Biochemist: The target is thioredoxin H2-2 from Mesangiospermae: MMVINFTASWCGPCRTIEPAIKVLAAKFTDVIFVKIDVDELMSVSEEWKVQTMPTFVLVKKGMEVDKVVGAKKDELQRKIERQRF

The starting nanobody, numbered sequentially like the target, is: QVQLQESGGGLVQAGGSLRLSCAASGRTSRTIIIGWFRQAPGKEREFVAAIVWRSGDTKYVDSVKGRFTISRDNSKNTVYLEMNSLKPEDTAVYYCGALQPSPSGDSRPLRFRYWGQGTQVTVSS

The two are predicted to dock like this:
């Protein structure tokens, strides 16, 4: 399972949740955490309509199975626990 | 749309090495991640390695860490998977896939939308 973190260097909430993401990555070693800088995705972000940062997309077997919009660490953990099996 | 083509598979003895290539053509600007996946007979397709298209950041499944290296040629739209210390358990068809959003104007889920046709890797003991 993969968790894709859409983030930006200018995003305050993104920086605030980073320590929690590191804890989750250490806890769920079977989950691949990937960070994507939205400034590198200008053309894709516009088409894909990434509106709020951070946004976490949970991908299982090549497909999005869930999403967390905003720096909601408890929601992110719950959804990871549900999907990682 | 993006087209992907794998190459470099073959038969190799345990402990040997292979280098797979994933050539990307077409609209590569929409690609977020290129991933290598593998599928052994009777099993589900499983994740092996990924590279973030723009940043070059890499990720691996635990079973291949230290043995496999994913990379991208900056001058070409080609992603490589260098496979060292190969084991019989690595035998599979290897696919590269591109993670892209749905077509424009669509809010549908993110997915690995484009796939190559696969290249066979066989590791004999």
């Amino acid at each position: 399972m993969m968790v894709i973190n859409f983030t930006a260097s200018w995003c305050g909430p993104c920086r605030t949740i980073e320590p929690a993401i590191k804890v989750l990555a250490a806890k769920f070693t079977d989950v691949i955490f990937v960070k994507i800088d939205v400034d590198e995705l200008m053309s894709v972000s516009e088409e894909w309509k990434v509106q709020t940062m951070p946004t976490f997309v949970l991908v299982k077997k090549g497909m999005e199975v869930d999403k967390v919009v905003g720096a909601k660490k408890d929601e992110l953990q719950r959804k990871i626990e549900r999907q990682r099996f | 749309q993006v087209q992907l083509q794998e190459s470099g598979g073959g038969l190799v003895q345990a402990g040997g090495s292979l280098r797979l290539s994933c050539a990307a053509s077409g609209r590569t600007s929409r690609t977020i991640i290129i991933g290598w996946f593998r599928q052994a007979p009777g099993k589900e397709r499983e994740f092996v390695a990924a590279i973030v298209w723009r940043s070059g950041d890499t990720k691996y499944v635990d079973s291949v860490k230290g043995r496999f290296t994913i990379s991208r040629d900056n001058s070409k739209n080609t992603v490589y998977l260098e496979m060292n210390s190969l084991k019989p358990e690595d035998t599979a068809v290897y696919y590269c896939g591109a993670l892209q959003p749905s077509p424009s104007g669509d809010s549908r889920p993110l997915r690995f939308r484009y796939w190559g046709q696969g290249t066979q890797v066989t590791v004999s003991s």

Structural biologist: All structures and binding effects here are computed predictions that await experimental testing.

Biochemist: The binder first gets arginine in place of Ser55, asparagine in place of Asp106 and glutamate in place of Leu110, which contacts target Phe6, Trp48 and Val57. True or false: predicted binding weakens.

Structural biologist: True. Arg55 gains a salt bridge to target Glu40, but Glu110 loses both aromatic contacts. Charge probably suits that hydrophobic patch poorly.

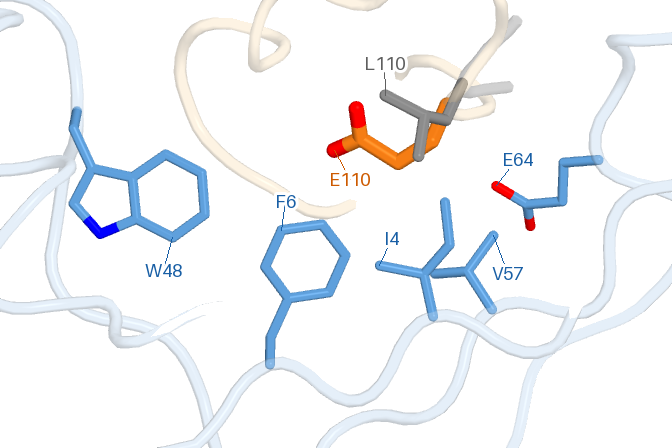
Glutamate in place of Leu110 near target Phe6 and Trp48, with the old side chain gray, the new orange and target residues blue. Dashes in these pictures mark polar contacts in a single prediction; some don't hold up in repeat predictions, and the text doesn't count them.

Biochemist: Binder Pro109, Arg111 and Phe112 touch target Glu64, Met63 and Gly62. Do lysine, methionine and glutamine in their respective places improve or spoil predicted binding?

Structural biologist: They spoil it badly, leaving no reliable pose. Losing the Phe112 ring may contribute.

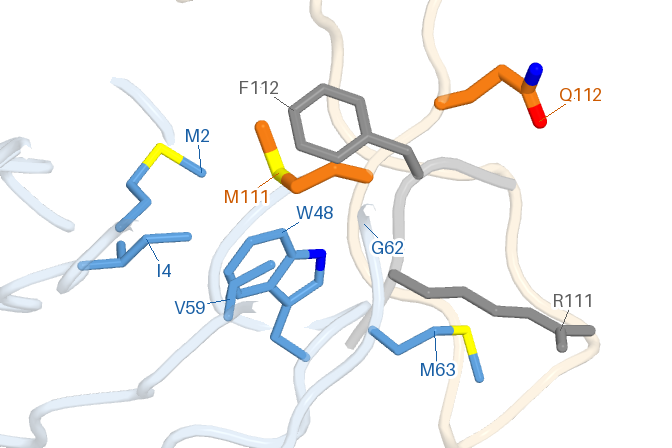
Methionine and glutamine in place of Arg111 and Phe112, near target Gly62 and Met63.

Biochemist: With phenylalanine in place of each of Pro109, Leu110 and Arg111, along target Met63 and Glu64, is the modelled complex more or less stable?

Structural biologist: Less stable. Phe110 keeps leucine's hydrophobic partners but loses a backbone hydrogen bond to target Glu64, perhaps because three rings shift the loop.

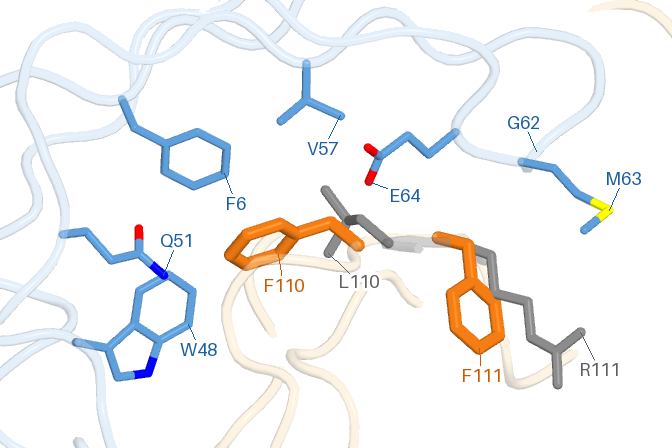
Phenylalanine in place of Leu110 and Arg111, near target Trp48 and Met63.

Biochemist: Binder Ile33 rests against target Ile4. With tyrosine in its place, is predicted binding tighter or looser?

Structural biologist: Far looser, without a trustworthy pose. Tyrosine may be too bulky here.

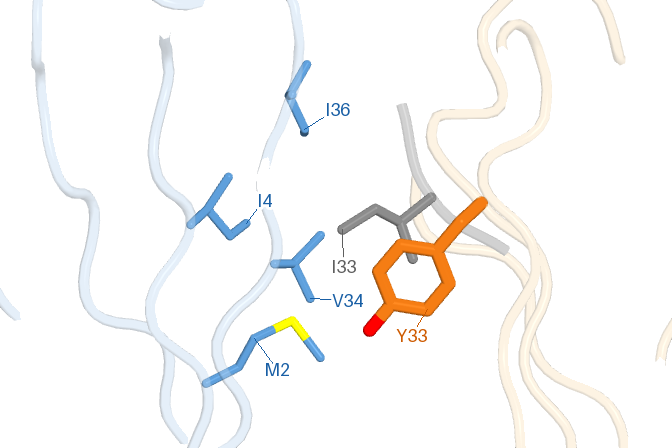
Tyrosine in place of Ile33, near target Ile4 and Val34.

Biochemist: Take tyrosine, leucine, glutamine and serine in place of binder Ile32, Lys59, Gly105 and Arg111. That isoleucine touches target Ile36 and Leu41; the lysine hydrogen-bonds to target Phe33's backbone. True or false: predicted binding weakens.

Structural biologist: True. Tyr32 adds target Phe6 and Trp48, but the hydrogen bond disappears and binder Ile33 and Val52 lose contacts, possibly outweighing that gain.

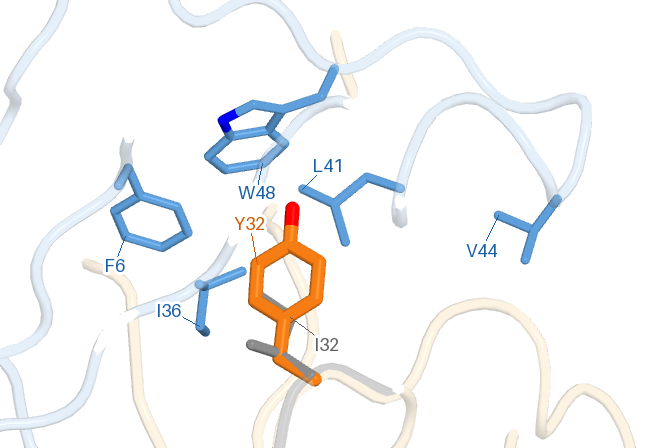
Tyrosine in place of binder Ile32, near target Phe6 and Trp48.

Biochemist: Does leucine alone in place of binder Ile32, against target Ile36 and Leu41, help or harm predicted binding?

Structural biologist: It helps, and this becomes the working design. Leu32 reaches target Phe6 and Trp48 while keeping Leu41. Branching farther from the backbone probably fits this patch better.

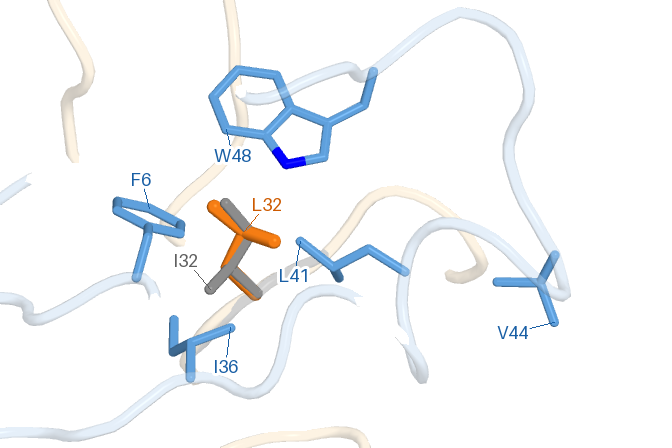
Leucine in place of binder Ile32, near target Phe6, Leu41 and Trp48.

Biochemist: Now put methionine, serine, phenylalanine and isoleucine in place of Leu99, Pro101, Arg108 and Leu110. Binder Pro101 and Leu110 both touch target Trp48. Does predicted stability rise or fall?

Structural biologist: It falls. Met99 settles against target Ile4, but Ile110 misses target Phe6 and Trp48, again suggesting that isoleucine's shape limits its reach.

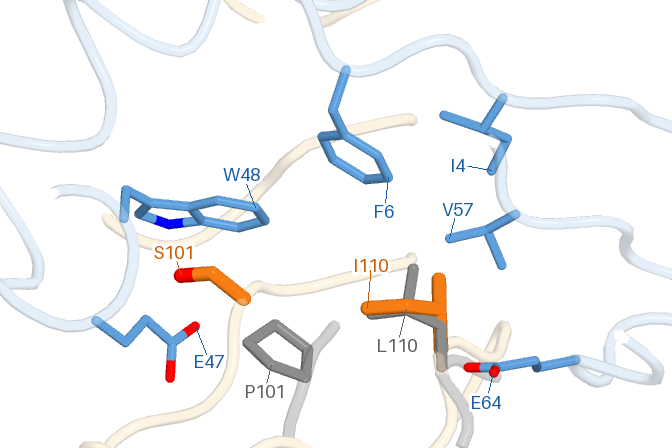
Isoleucine and serine in place of Leu110 and Pro101, near target Trp48 and Val57.

Biochemist: Consider leucine in place of Ile33, with phenylalanine in place of Leu99 and Leu110. Ile33 contacts target Ile4, Val34 and Ile36; Leu99 grazes target Ile4; Leu110 meets the aromatic patch. Tighter or looser?

Structural biologist: Tighter, by prediction, and all three join the working design. Leu33 makes lighter contact, but Phe99 engages target Ile4 and Val59, and Phe110 adds target Leu41. The rings probably fill hydrophobic space, though no swap is isolated.

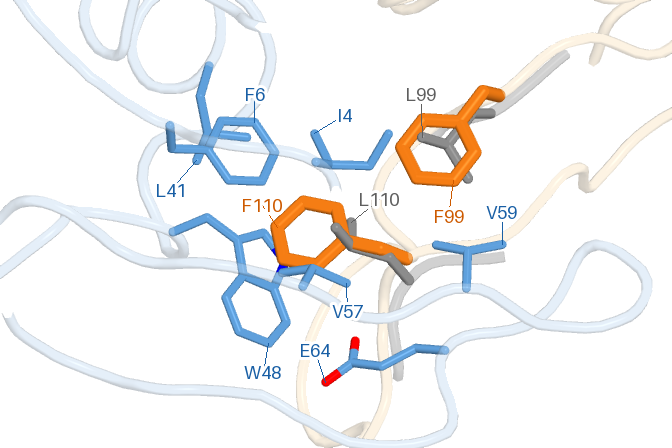
Phenylalanine in place of Leu99 and Leu110, near target Ile4, Trp48 and Val59.

Biochemist: Binder Pro103 only brushes target Glu47. True or false: tryptophan in its place weakens predicted binding.

Structural biologist: True. Tryptophan makes no firmer contact, and binder Phe110 loses its packing against target Glu64, perhaps through a loop shift.

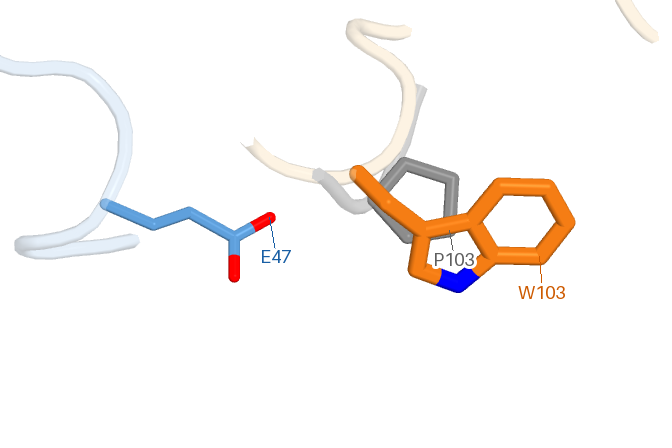
Tryptophan in place of Pro103, near target Glu47.

Biochemist: Does tyrosine in place of Pro103, beside that same glutamate, improve or spoil predicted binding?

Structural biologist: Seemingly neither, so proline stays. Tyrosine also just grazes target Glu47, apparently adding little.

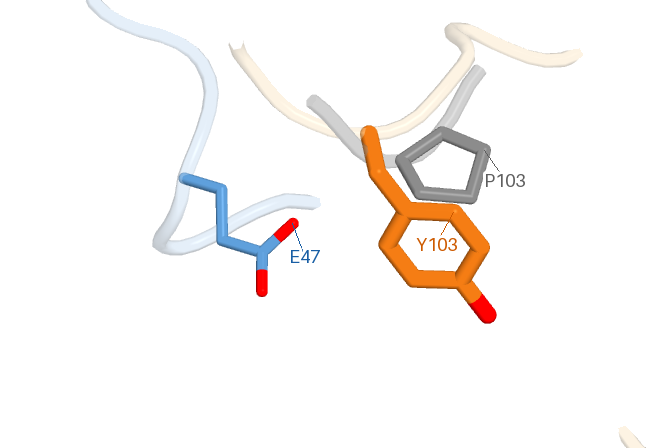
Tyrosine in place of Pro103, near target Glu47.

Biochemist: Suppose arginine, serine, tyrosine and histidine go in place of Leu32, Leu33, Phe110 and Phe112, which together cover target Met2, Phe6 and Leu41. Is the modelled complex more or less stable?

Structural biologist: Much less stable, with no dependable pose. Adding charge and polarity against a hydrophobic surface is the likely cost.

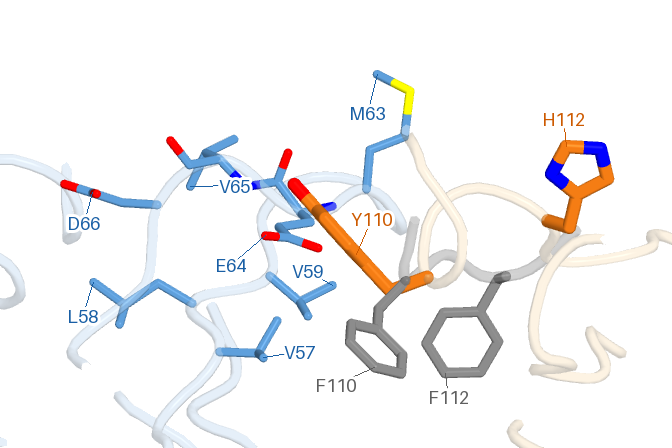
Tyrosine and histidine in place of Phe110 and Phe112, overlaid on the earlier pose near target Val57 and Met63.

Biochemist: Binder Arg54 lies against target Glu40. With proline in its place, is predicted binding tighter or looser?

Structural biologist: Looser. Proline keeps that contact, but binder Leu32 loses target Glu40 and binder Phe110 loses target Leu41. Lost positive charge or a stiffer backbone could be responsible.

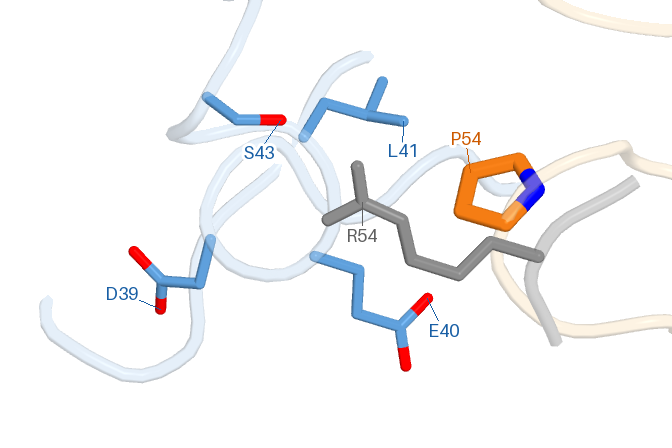
Proline in place of Arg54, near target Glu40.

Biochemist: Take isoleucine, histidine, tryptophan and aspartate in place of Leu33, Arg54, Phe99 and Ser102. Arg54 touches target Glu40, and Phe99 target Ile4 and Val59. True or false: predicted binding weakens.

Structural biologist: True, sharply. No convincing pose emerges, so contacts cannot explain it, though tryptophan might overfill the phenylalanine's space.

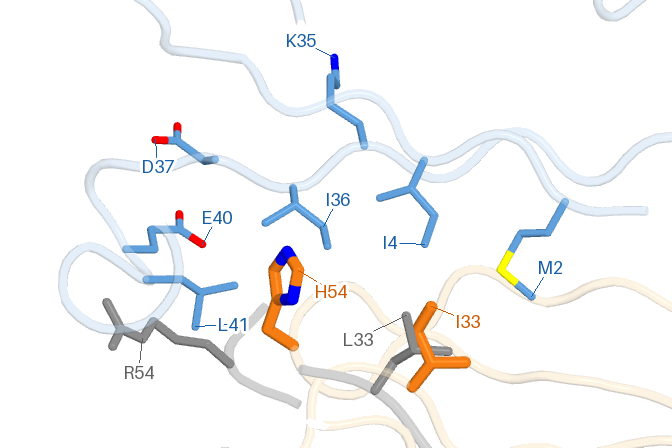
Histidine and isoleucine in place of Arg54 and Leu33, near target Glu40 and Ile4.

Biochemist: Next come methionine, threonine, alanine and lysine in place of Leu33, Pro103, Arg108 and Arg111. Arg108 hydrogen-bonds to target Val65's backbone, and Arg111 contacts target Met63. Does predicted binding improve or suffer?

Structural biologist: It suffers. Met33 engages target Met2, Ile4 and Val34, but Ala108 has no steady contact and Lys111 only faint ones. Losing the arginines may outweigh the gain.

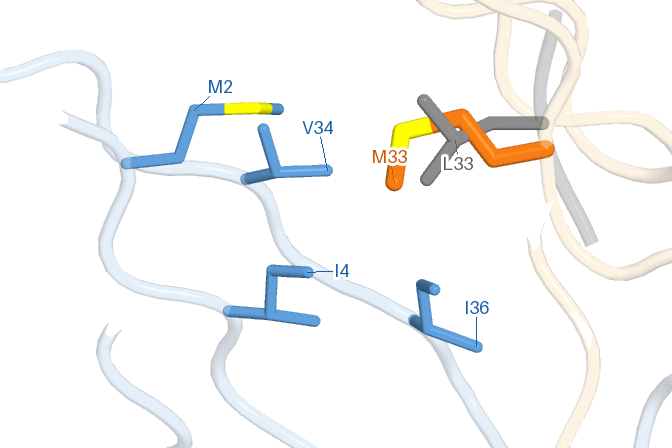
Methionine in place of Leu33, near target Met2, Ile4 and Val34.

Biochemist: Binder Phe112 sits against target Met2 and Gly62. With leucine in its place, is the modelled complex more or less stable?

Structural biologist: Far less stable, and the pose is uncertain. A flat ring probably lies against glycine better than a branched chain does.

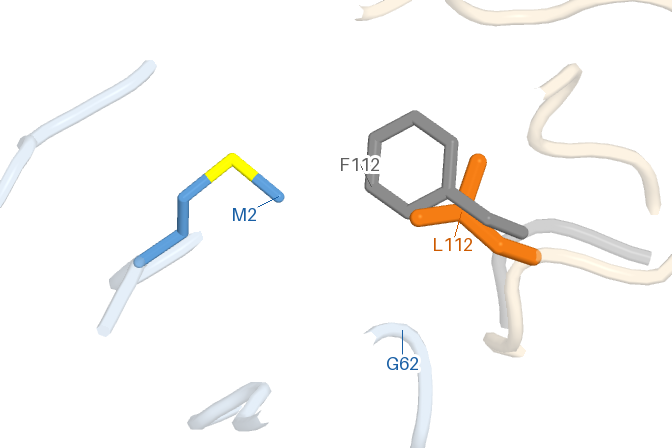
Leucine in place of Phe112, near target Met2 and Gly62.

Biochemist: Consider tyrosine in place of both Pro103 and Phe110, phenylalanine in place of Pro109, and lysine in place of Arg113. Pro103 grazes target Glu47; Pro109 and Phe110 touch target Trp48. Tighter or looser?

Structural biologist: Predicted tighter, and all four enter the working design. Tyr103 hydrogen-bonds to target Glu47, and Tyr110 to target Gln51 while keeping its aromatic partners. Binder Arg108 shifts to target Glu47 and Trp48. These bonds may help, but Tyr103 alone changes little, so context seems to matter.

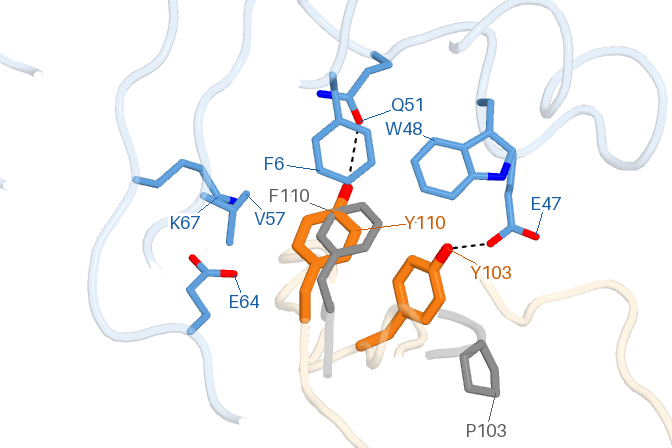
Tyrosine in place of Phe110 and Pro103, near target Glu47, Trp48 and Gln51.

Biochemist: Binder Phe112 still meets target Met2 and Gly62. True or false: leucine in its place weakens this design's predicted binding.

Structural biologist: True, greatly. Again no credible pose forms, suggesting the ring still matters.

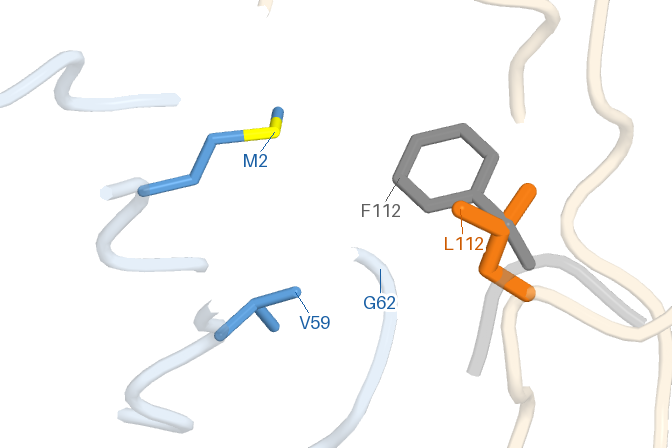
Leucine in place of Phe112, overlaid on the earlier pose near target Met2 and Gly62.

Biochemist: Does asparagine in place of Phe99, which contacts target Ile4 and Val59, improve or spoil predicted binding?

Structural biologist: It spoils it severely, leaving the pose unresolved. A small polar amide probably cannot cover those hydrophobic side chains.

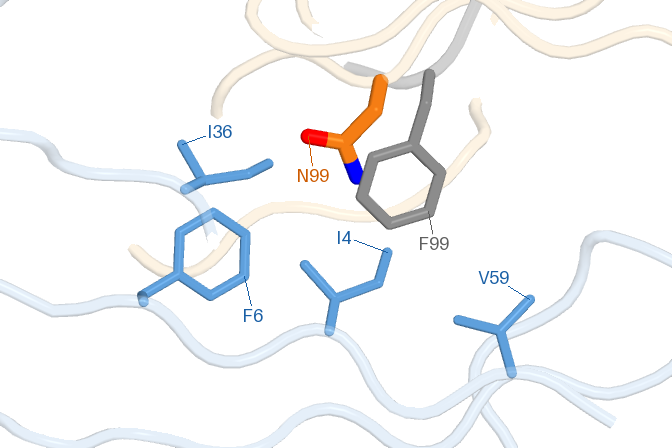
Asparagine in place of Phe99, near target Ile4 and Val59.

Biochemist: Which design is best overall?

Structural biologist: The one carrying Leu32, Leu33, Phe99, Tyr103, Phe109, Tyr110 and Lys113, with a confidently modelled interface and far better predicted binding than the start: QVQLQESGGGLVQAGGSLRLSCAASGRTSRTLLIGWFRQAPGKEREFVAAIVWRSGDTKYVDSVKGRFTISRDNSKNTVYLEMNSLKPEDTAVYYCGAFQPSYSGDSRFYRFKYWGQGTQVTVSS

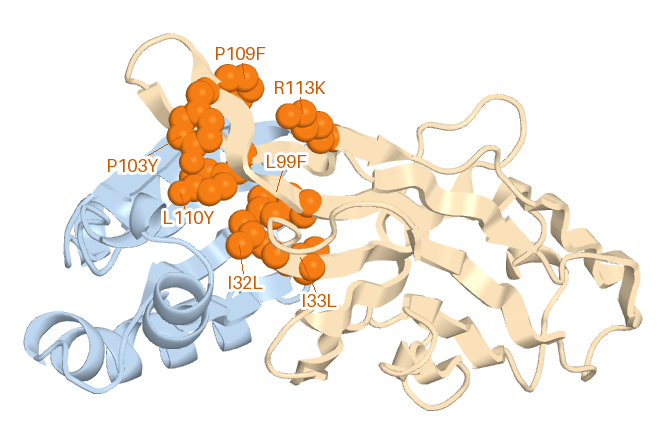
The final complex, with the target pale blue, the binder pale orange and changed side chains as orange spheres.

Biochemist: What does this target want from a binder?

Structural biologist: The predictions favor a fitted hydrophobic core: leucine at binder position 32 and tyrosine or phenylalanine at 110 against target Phe6 and Trp48, phenylalanine at 99 against target Ile4 and Val59, and phenylalanine at 112 against target Met2 and Gly62. Around it, they favor keeping backbone hydrogen bonds to target Gly62 and Glu64, a modest aliphatic residue at binder position 33, and binder Arg54, probably with Lys59, Arg108 and Arg111. They disfavor tyrosine at 33, proline at 54, asparagine at 99, tryptophan at 103, leucine at 112 and, judging from combined swaps, charge within the core.